# Tuning a minibinder against a DUF3846 domain-containing protein

The target was a DUF3846 domain-containing protein from Actinomycetes.

Target sequence: MKVIKLSTDGTVEQLTIDDEHKLTGLQQLVGGDVQSIALTEKVDLVMHEEAKFIRGHKANPVAGRLLRHFDIPLLPGDYIAGDTVLVGVDGPDWISVPDSTAGTIEFLGFQITQKDDA

Starting binder: RIFLRRIASRVRTAKFKIEDAPSDADARDILRKFYERLPVLVETEPDASEELKEAIQTKVLDKIQELLERQEGSSSSASEELKEIFDALEQ

Modelled complex:
Amino acid sequence: MKVIKLSTDGTVEQLTIDDEHKLTGLQQLVGGDVQSIALTEKVDLVMHEEAKFIRGHKANPVAGRLLRHFDIPLLPGDYIAGDTVLVGVDGPDWISVPDSTAGTIEFLGFQITQKDDA
Amino acid sequence: RIFLRRIASRVRTAKFKIEDAPSDADARDILRKFYERLPVLVETEPDASEELKEAIQTKVLDKIQELLERQEGSSSSASEELKEIFDALEQ
Repeated sequence: MKVIKLSTDGTVEQLTIDDEHKLTGLQQLVGGDVQSIALTEKVDLVMHEEAKFIRGHKANPVAGRLLRHFDIPLLPGDYIAGDTVLVGVDGPDWISVPDSTAGTIEFLGFQITQKDDA
Repeated sequence: RIFLRRIASRVRTAKFKIEDAPSDADARDILRKFYERLPVLVETEPDASEELKEAIQTKVLDKIQELLERQEGSSSSASEELKEIFDALEQ
């Protein structure tokens, strides 16, 4: 399953996780238990469930930019914190992130690094 | 419309956590946390109509409460119920 990791240092990595252990793969990438929000009808943003309570946490500038691009509202003073992952959605399931997602990220001015395996 | 996608995202995540749970007790704890957190999202949504709030209550929250009260819920049974709830949200 192809996903895109957005790190707090601004790096963007496209990588693959195991389709048979989707949740475990996402948990490893974000560094703990996960929560998600919908960015579009086809894409979820997955993040640490308690990212703001982690010592040394940082805002995620790429994720924040994507939320602004898609007009996703947050509560006043709220922000996306920690490393996050973009995944595709198909009804109740997580699937490979759509190819158009990488295009949107590049359009916004970020460069995507390919990672051959997770 | 954005609100429904936010609910669907939360249901999707809960479903995967329940499916991956190492025991029925862990699955039940995940379901309970989801039941406790979802009403906050619903009540803080300023654009949700009373009809939409009632629909989420009956389609999602009431069904989850029923699962929690049964005590017999396996992780697979809870996962199947969440899939049905999810499909109702996506209509």

All structures and outcomes described here were computed rather than measured.

## Trial 1

Upon swapping the binder's phenylalanine 16 to tyrosine and lysine 83 to arginine, the complex was predicted to form more readily. On helix 1, Tyr16 kept the ring's packing against target Lys22, Asp93 and Trp94 and added a hydrogen bond to the Trp94 backbone. On helix 4, where lysine had made no lasting contact, Arg83 reached target Pro92 and formed a salt bridge with Asp93. Either could have helped, and this design became the reference, the best so far.

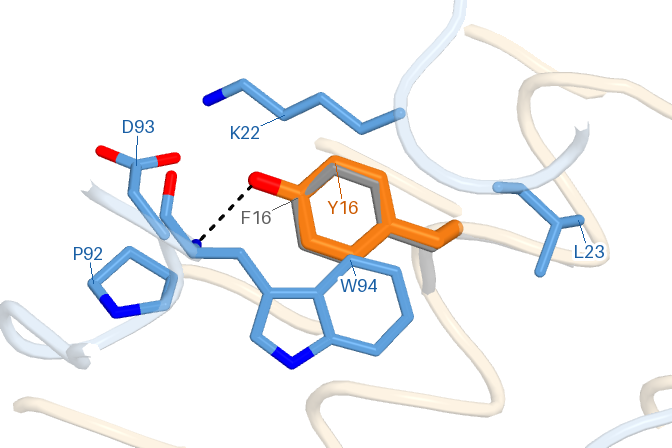
Phenylalanine 16 to tyrosine, old side chain gray and new orange, with target residues including Lys22 and Trp94 in blue. Only one of the repeated predictions is pictured each time, with dashes for its possible hydrogen bonds; the text counts only contacts that most of the models share.

## Trial 2

Introduced into the reference, glutamate 51 to alanine and phenylalanine 86 to leucine produced a predicted gain in binding. Position 51, on helix 3, stayed clear of the target. The smaller Leu86 kept target Pro92 but released Gly91, and binder Tyr16 stopped touching target Asp93. The contacts did not explain the gain; both swaps were kept.

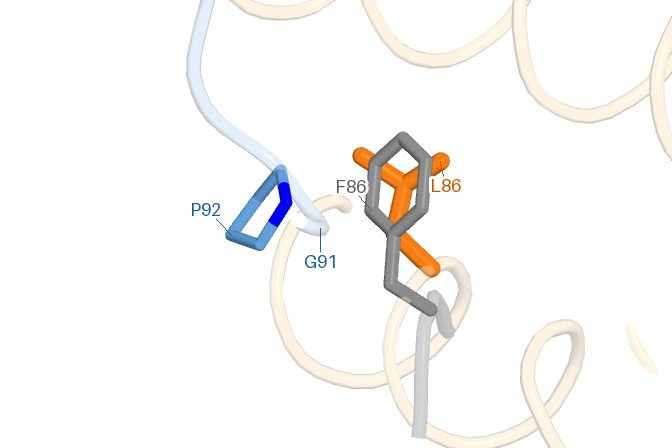
Phenylalanine 86 to leucine, beside target Gly91 and Pro92.

## Trial 3

Following arginine 5 to asparagine and arginine 12 to lysine, both on helix 1, modelled affinity fell sharply. Asn5 lost a salt bridge to target Glu41. Lys12 still paired with target Asp44 but lost the Val89 packing and the hydrogen bond to the Gly91 backbone, suggesting that charge alone could not replace arginine's broad guanidinium group. The reference stood.

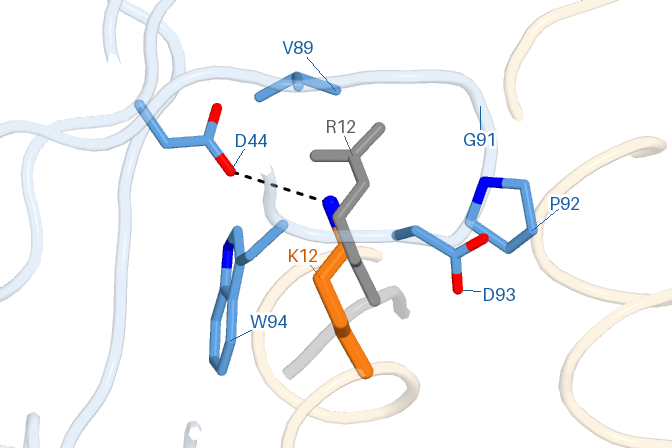
Arginine 12 to lysine, with target Asp44, Val89 and Gly91.

## Trial 4

Carrying arginine 12 to glutamate, threonine 13 to isoleucine and arginine 83 to glutamate, the modelled complex appeared far less stable than the reference. Two salt bridges became likely repulsions, with Glu12 near target Asp44 and Glu83 near target Asp93. Ile13 packed more widely but lacked threonine's hydrogen bond to target Ser36, and binder Ser9 lost its bonds there too. All three swaps were dropped.

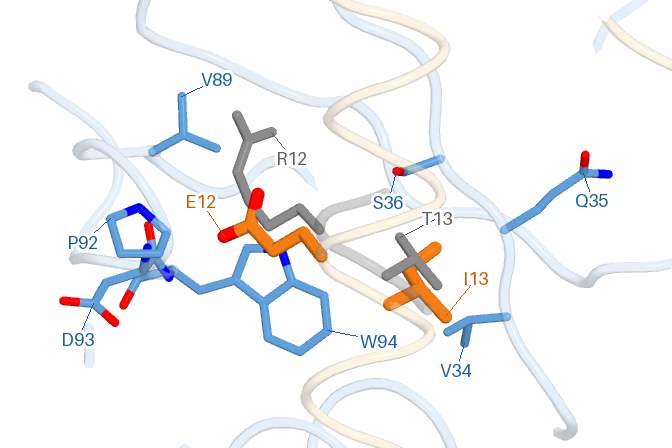
Arginine 12 to glutamate and threonine 13 to isoleucine, with target Ser36 and Trp94.

## Trial 5

With lysine 17 to leucine and glutamate 90 to asparagine, the binder was predicted to hold the target more loosely. Lys17, on helix 1, had paired with target Glu49 and hydrogen-bonded to the Val34 backbone. Leucine, having no amine, kept only the packing against target Leu23. Asn90 lost touch with target Gly91. Neither swap was kept.

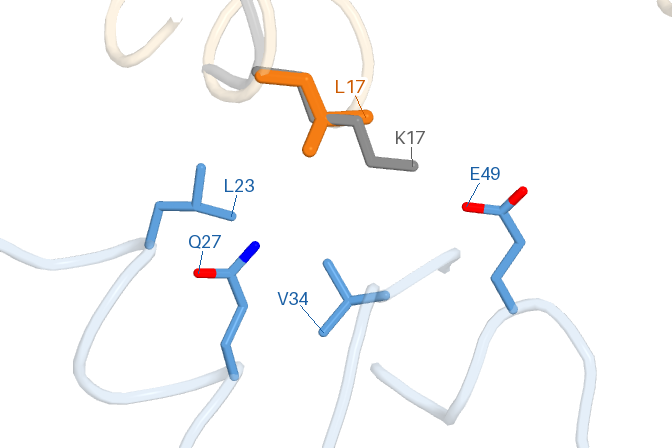
Lysine 17 to leucine, near target Leu23, Val34 and Glu49.

## Trial 6

When the binder took on arginine 12 to asparagine and arginine 37 to asparagine, the result was a predicted loss of binding. The short Asn12 reached only target Pro92, while Asn37, on helix 2, gave up the salt bridge to target Glu49. New hydrogen bonds from binder Arg5 to the target backbone at Thr40 and Glu41 may have cushioned the loss. The reference was unchanged.

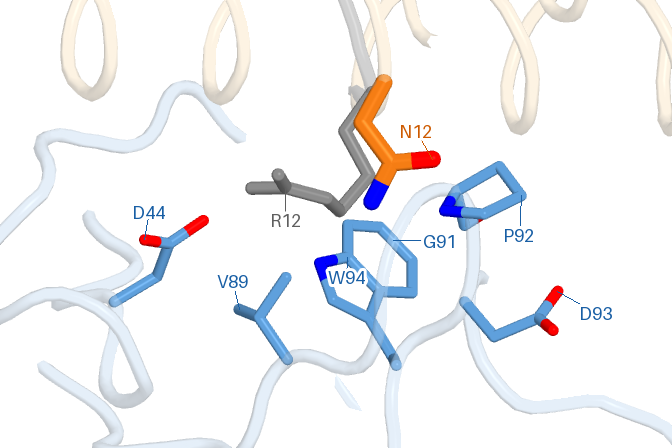
Arginine 12 to asparagine, with target Asp44 and Pro92.

## Trial 7

Upon swapping arginine 10 to alanine, tyrosine 16 to phenylalanine and aspartate 20 to glutamate, the complex was expected to form less readily. Arg10 had only grazed the target, and the longer Glu20 gained hydrogen bonds to target Leu23 and Thr24. Phe16, however, lacked the hydroxyl that had bonded to the target's Trp94 backbone, a plausible cause that was never isolated. The set was discarded.

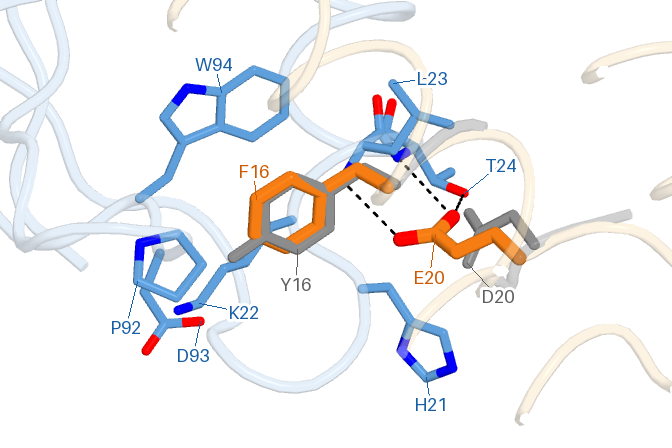
Tyrosine 16 to phenylalanine and aspartate 20 to glutamate, with target Leu23, Thr24 and Trp94.

## Trial 8

Introduced into the reference, arginine 12 to lysine and proline 46 to valine produced a large predicted loss in binding. This time Lys12 held the target's Gly91 backbone but missed Asp44 and Val89, so in neither model did lysine do arginine's whole job. Binder Pro46, in a loop, had merely brushed target Pro73 and Leu75, though its rigidity might have mattered. Neither swap went forward.

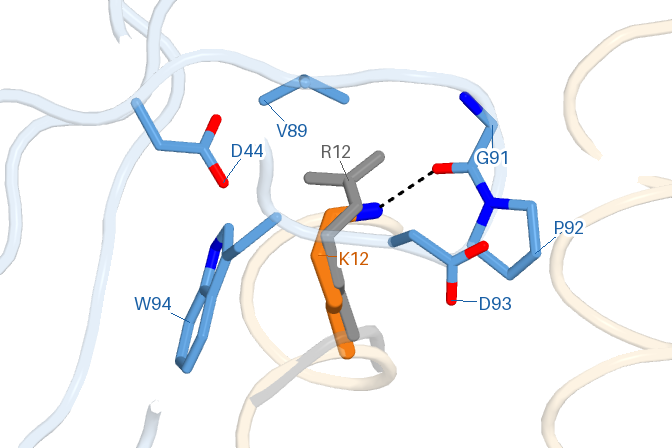
Arginine 12 to lysine, with target Asp44, Gly91 and Trp94.

## Trial 9

Following isoleucine 7 to valine and glutamate 81 to alanine, computed affinity was about the same. Neither position, on helices 1 and 4 respectively, engaged the target before or after, and the reference stayed.

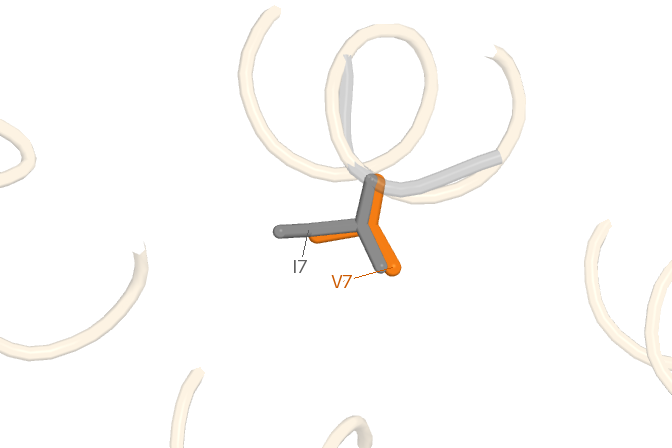
Isoleucine 7 to valine, with no target residue close enough to draw.

## Trial 10

Carrying arginine 83 to alanine, leucine 86 to valine and glutamate 90 to aspartate, the modelled complex appeared about as stable as the reference. Ala83 and Val86 still rested on target Pro92, while binder Asp90 only skimmed target Gly91. The salt bridge from position 83 to target Asp93 vanished, but binder Lys15 formed one instead, perhaps compensating. These swaps were not retained.

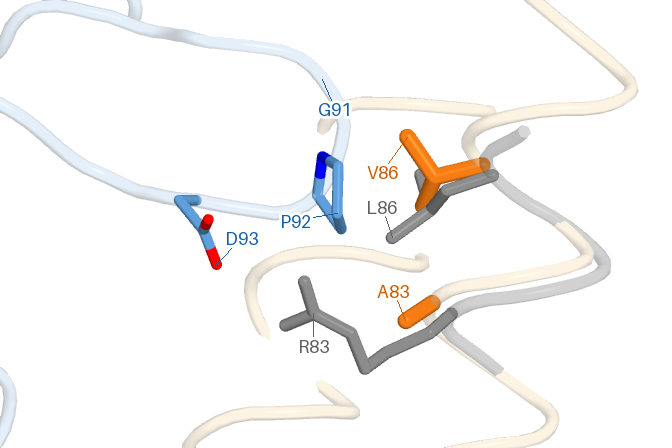
Leucine 86 to valine and arginine 83 to alanine, beside target Gly91, Pro92 and Asp93.

## Trial 11

With arginine 5 to tyrosine, arginine 12 to glutamine and glutamate 90 to tyrosine, the design was predicted to bind far more loosely. Tyr5 traded a salt bridge with target Glu41 for a hydrogen bond, and Tyr90 stayed against target Gly91. Neutral Gln12 lost target Asp44, Val89 and Gly91, while binder Ser9 shed contacts along the target's Ser36 to Ala38 strand, suggesting a poorly seated helix 1. The reference held.

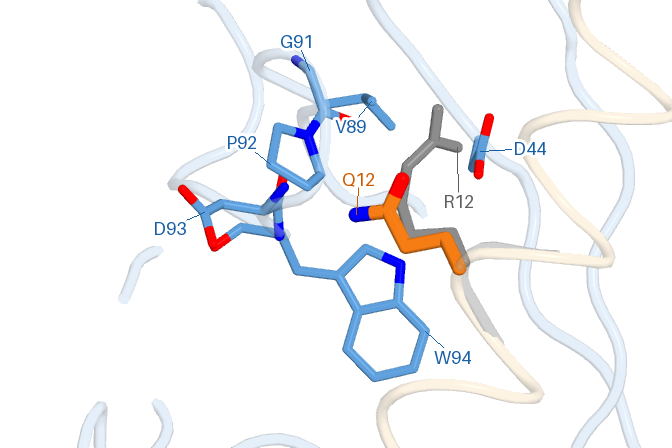
Arginine 12 to glutamine, with target Asp44, Asp93 and Trp94.

## Trial 12

When the binder took on arginine 6 to glutamine, serine 9 to alanine and lysine 63 to proline, predicted binding improved. Arg6 had bonded to the backbone of target Pro73; Gln6 instead lay against target Ile37 and Ala38 and bonded to the latter's backbone. Ala9 lost serine's side-chain hydrogen bonds but kept its packing and its backbone bond to target Ser36. Pro63, on helix 3, was outside the interface. A better fit along the strand may have been responsible, and all three swaps entered the reference.

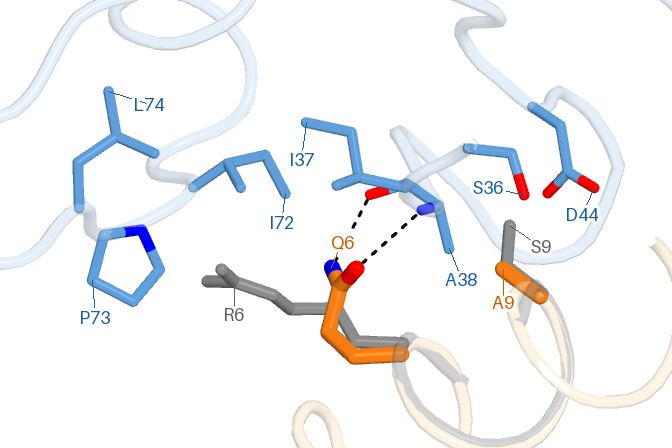
Serine 9 to alanine and arginine 6 to glutamine, with target Ser36, Ile37, Ala38 and Pro73.

## Trial 13

Upon swapping proline 39 to isoleucine and aspartate 87 to leucine, the complex was predicted to form more readily. Leu87 settled against target Pro92, a nonpolar ring the aspartate had scarcely reached. Position 39 made no target contact, although removing a proline might have steadied helix 2. Both were carried forward.

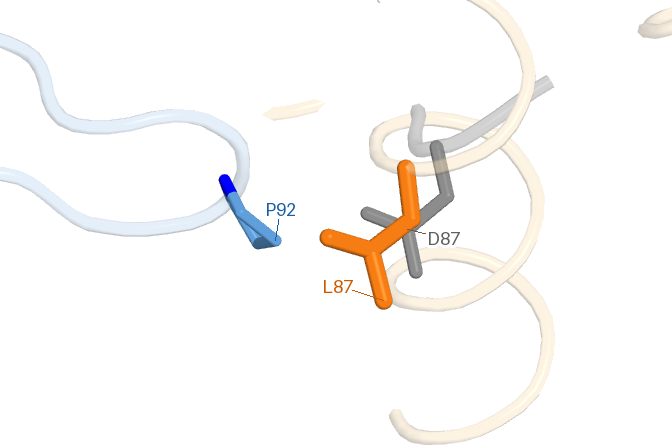
Aspartate 87 to leucine, beside target Pro92.

## Trial 14

Introduced alone into the reference, arginine 1 to serine produced a predicted gain in binding. Neither residue at the binder's N terminus touched the target consistently, so the contacts offered no explanation. The swap was kept.

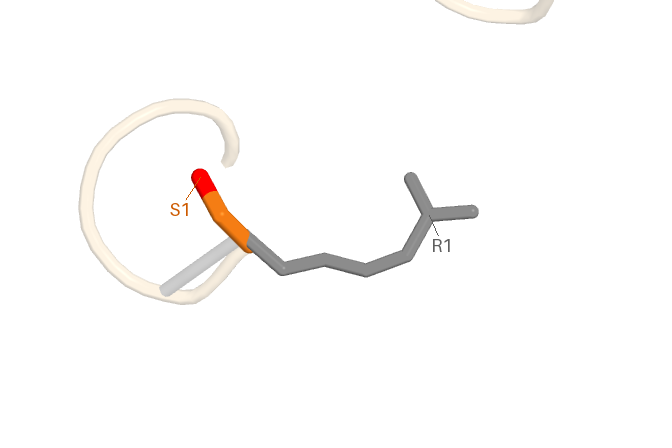
Arginine 1 to serine, with no target residue near enough to show.

## Trial 15

Following arginine 5 to asparagine, modelled affinity was essentially maintained. Both side chains leaned on target Glu41, with which Arg5 no longer formed a salt bridge in this reference. That pointed to Lys12 as the main problem in trial 3, though the background had since changed. Arg5 stayed.

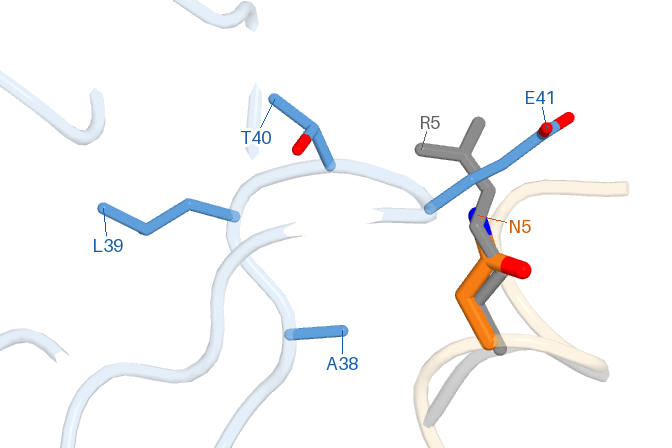
Arginine 5 to asparagine, near target Thr40 and Glu41.

## Trial 16

Carrying arginine 32 to lysine, serine 74 to threonine and serine 79 to alanine, the computed complex appeared about as stable as the reference. These conservative swaps, in helix 2, a loop and helix 4, lay outside the interface and were not adopted.

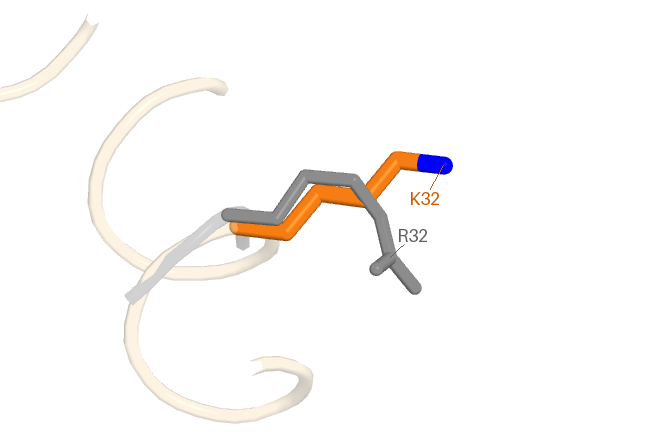
Arginine 32 to lysine, with no target residue within drawing range.

## Trial 17

With arginine 5 to asparagine and glutamate 90 to serine, the design was expected to bind much like the reference. Asn5 again rested on target Glu41. Ser90 lost glutamate's hydrogen bond to the target's Gly91 backbone but also removed a negative charge near target Asp90, effects that may have cancelled. Neither swap was kept.

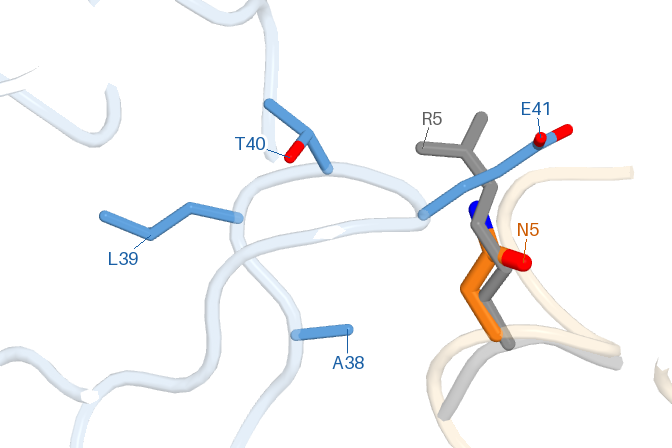
Arginine 5 to asparagine, alongside target Ala38 through Glu41.

## Trial 18

When the binder took on arginine 28 to isoleucine and glutamate 36 to glutamine, predicted binding showed no real change. Both helix 2 positions remained out of contact with the target, and the reference stood.

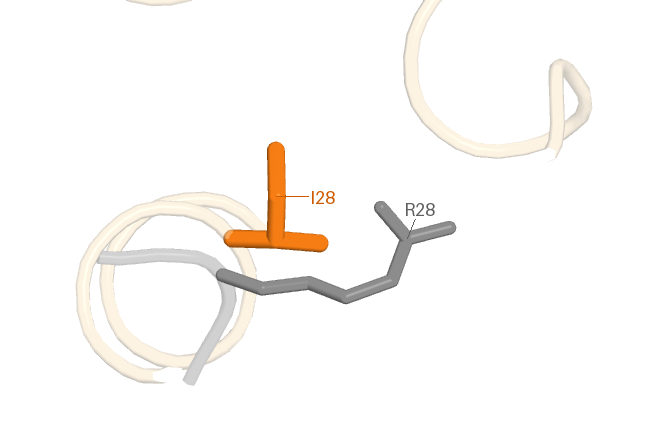
Arginine 28 to isoleucine, with no target residue close enough to appear.

## Trial 19

Upon swapping arginine 5 to asparagine and leucine 52 to alanine, the complex was predicted to form about as readily as before. Asn5 preserved the contact with target Glu41, and position 52, on helix 3, had none to lose. The swaps were left out.

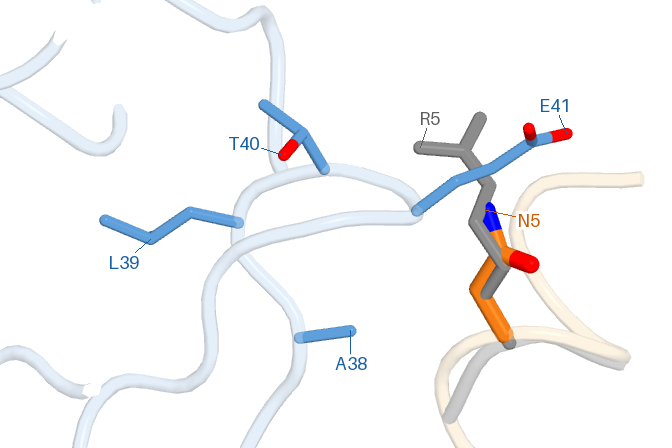
Arginine 5 to asparagine, with target Ala38, Leu39, Thr40 and Glu41.

## The final design

The best design came from trial 14 and was predicted to bind far better than the start. It carried the swaps from trials 1, 2, 12, 13 and 14.

Final binder: SIFLRQIAARVRTAKYKIEDAPSDADARDILRKFYERLIVLVETEPDASEALKEAIQTKVLDPIQELLERQEGSSSSASEELREILLALEQ

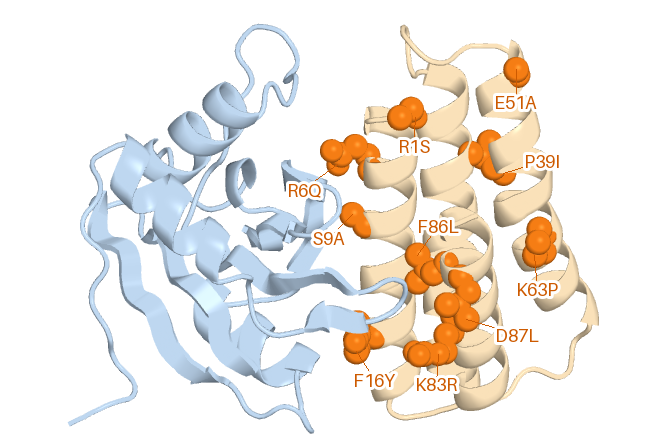
The final complex, target pale blue and binder pale orange, with side chains that differ from the start as orange spheres.

## What this target wants from a binder

The predictions favored an interface carried by helix 1, above all with arginine at position 12, pairing with target Asp44, bonding to the Gly91 backbone and lying against Val89, Pro92 and Trp94. Every design replacing it fared worse, even with lysine, although it was never swapped alone. They also favored Tyr16, with its ring and hydroxyl at target Trp94, and positive Lys17 and Arg37 facing target Glu49.

Along the target's Ser36 to Ala38 strand, the preferred binder combination was a hydrogen-bonding Gln6, a small Ala9 and the hydroxyl of Thr13. On helix 4 it was leucines at 86 and 87 over target Pro92, plus Arg83 for target Asp93, a role that binder Lys15 seemed able to cover. Binder positions 5 and 90 were tolerant.

The models argued against acidic side chains beside target Asp44 and Asp93, shorter substitutes for Arg12, and neutral residues in place of the binder's partners for target Glu49.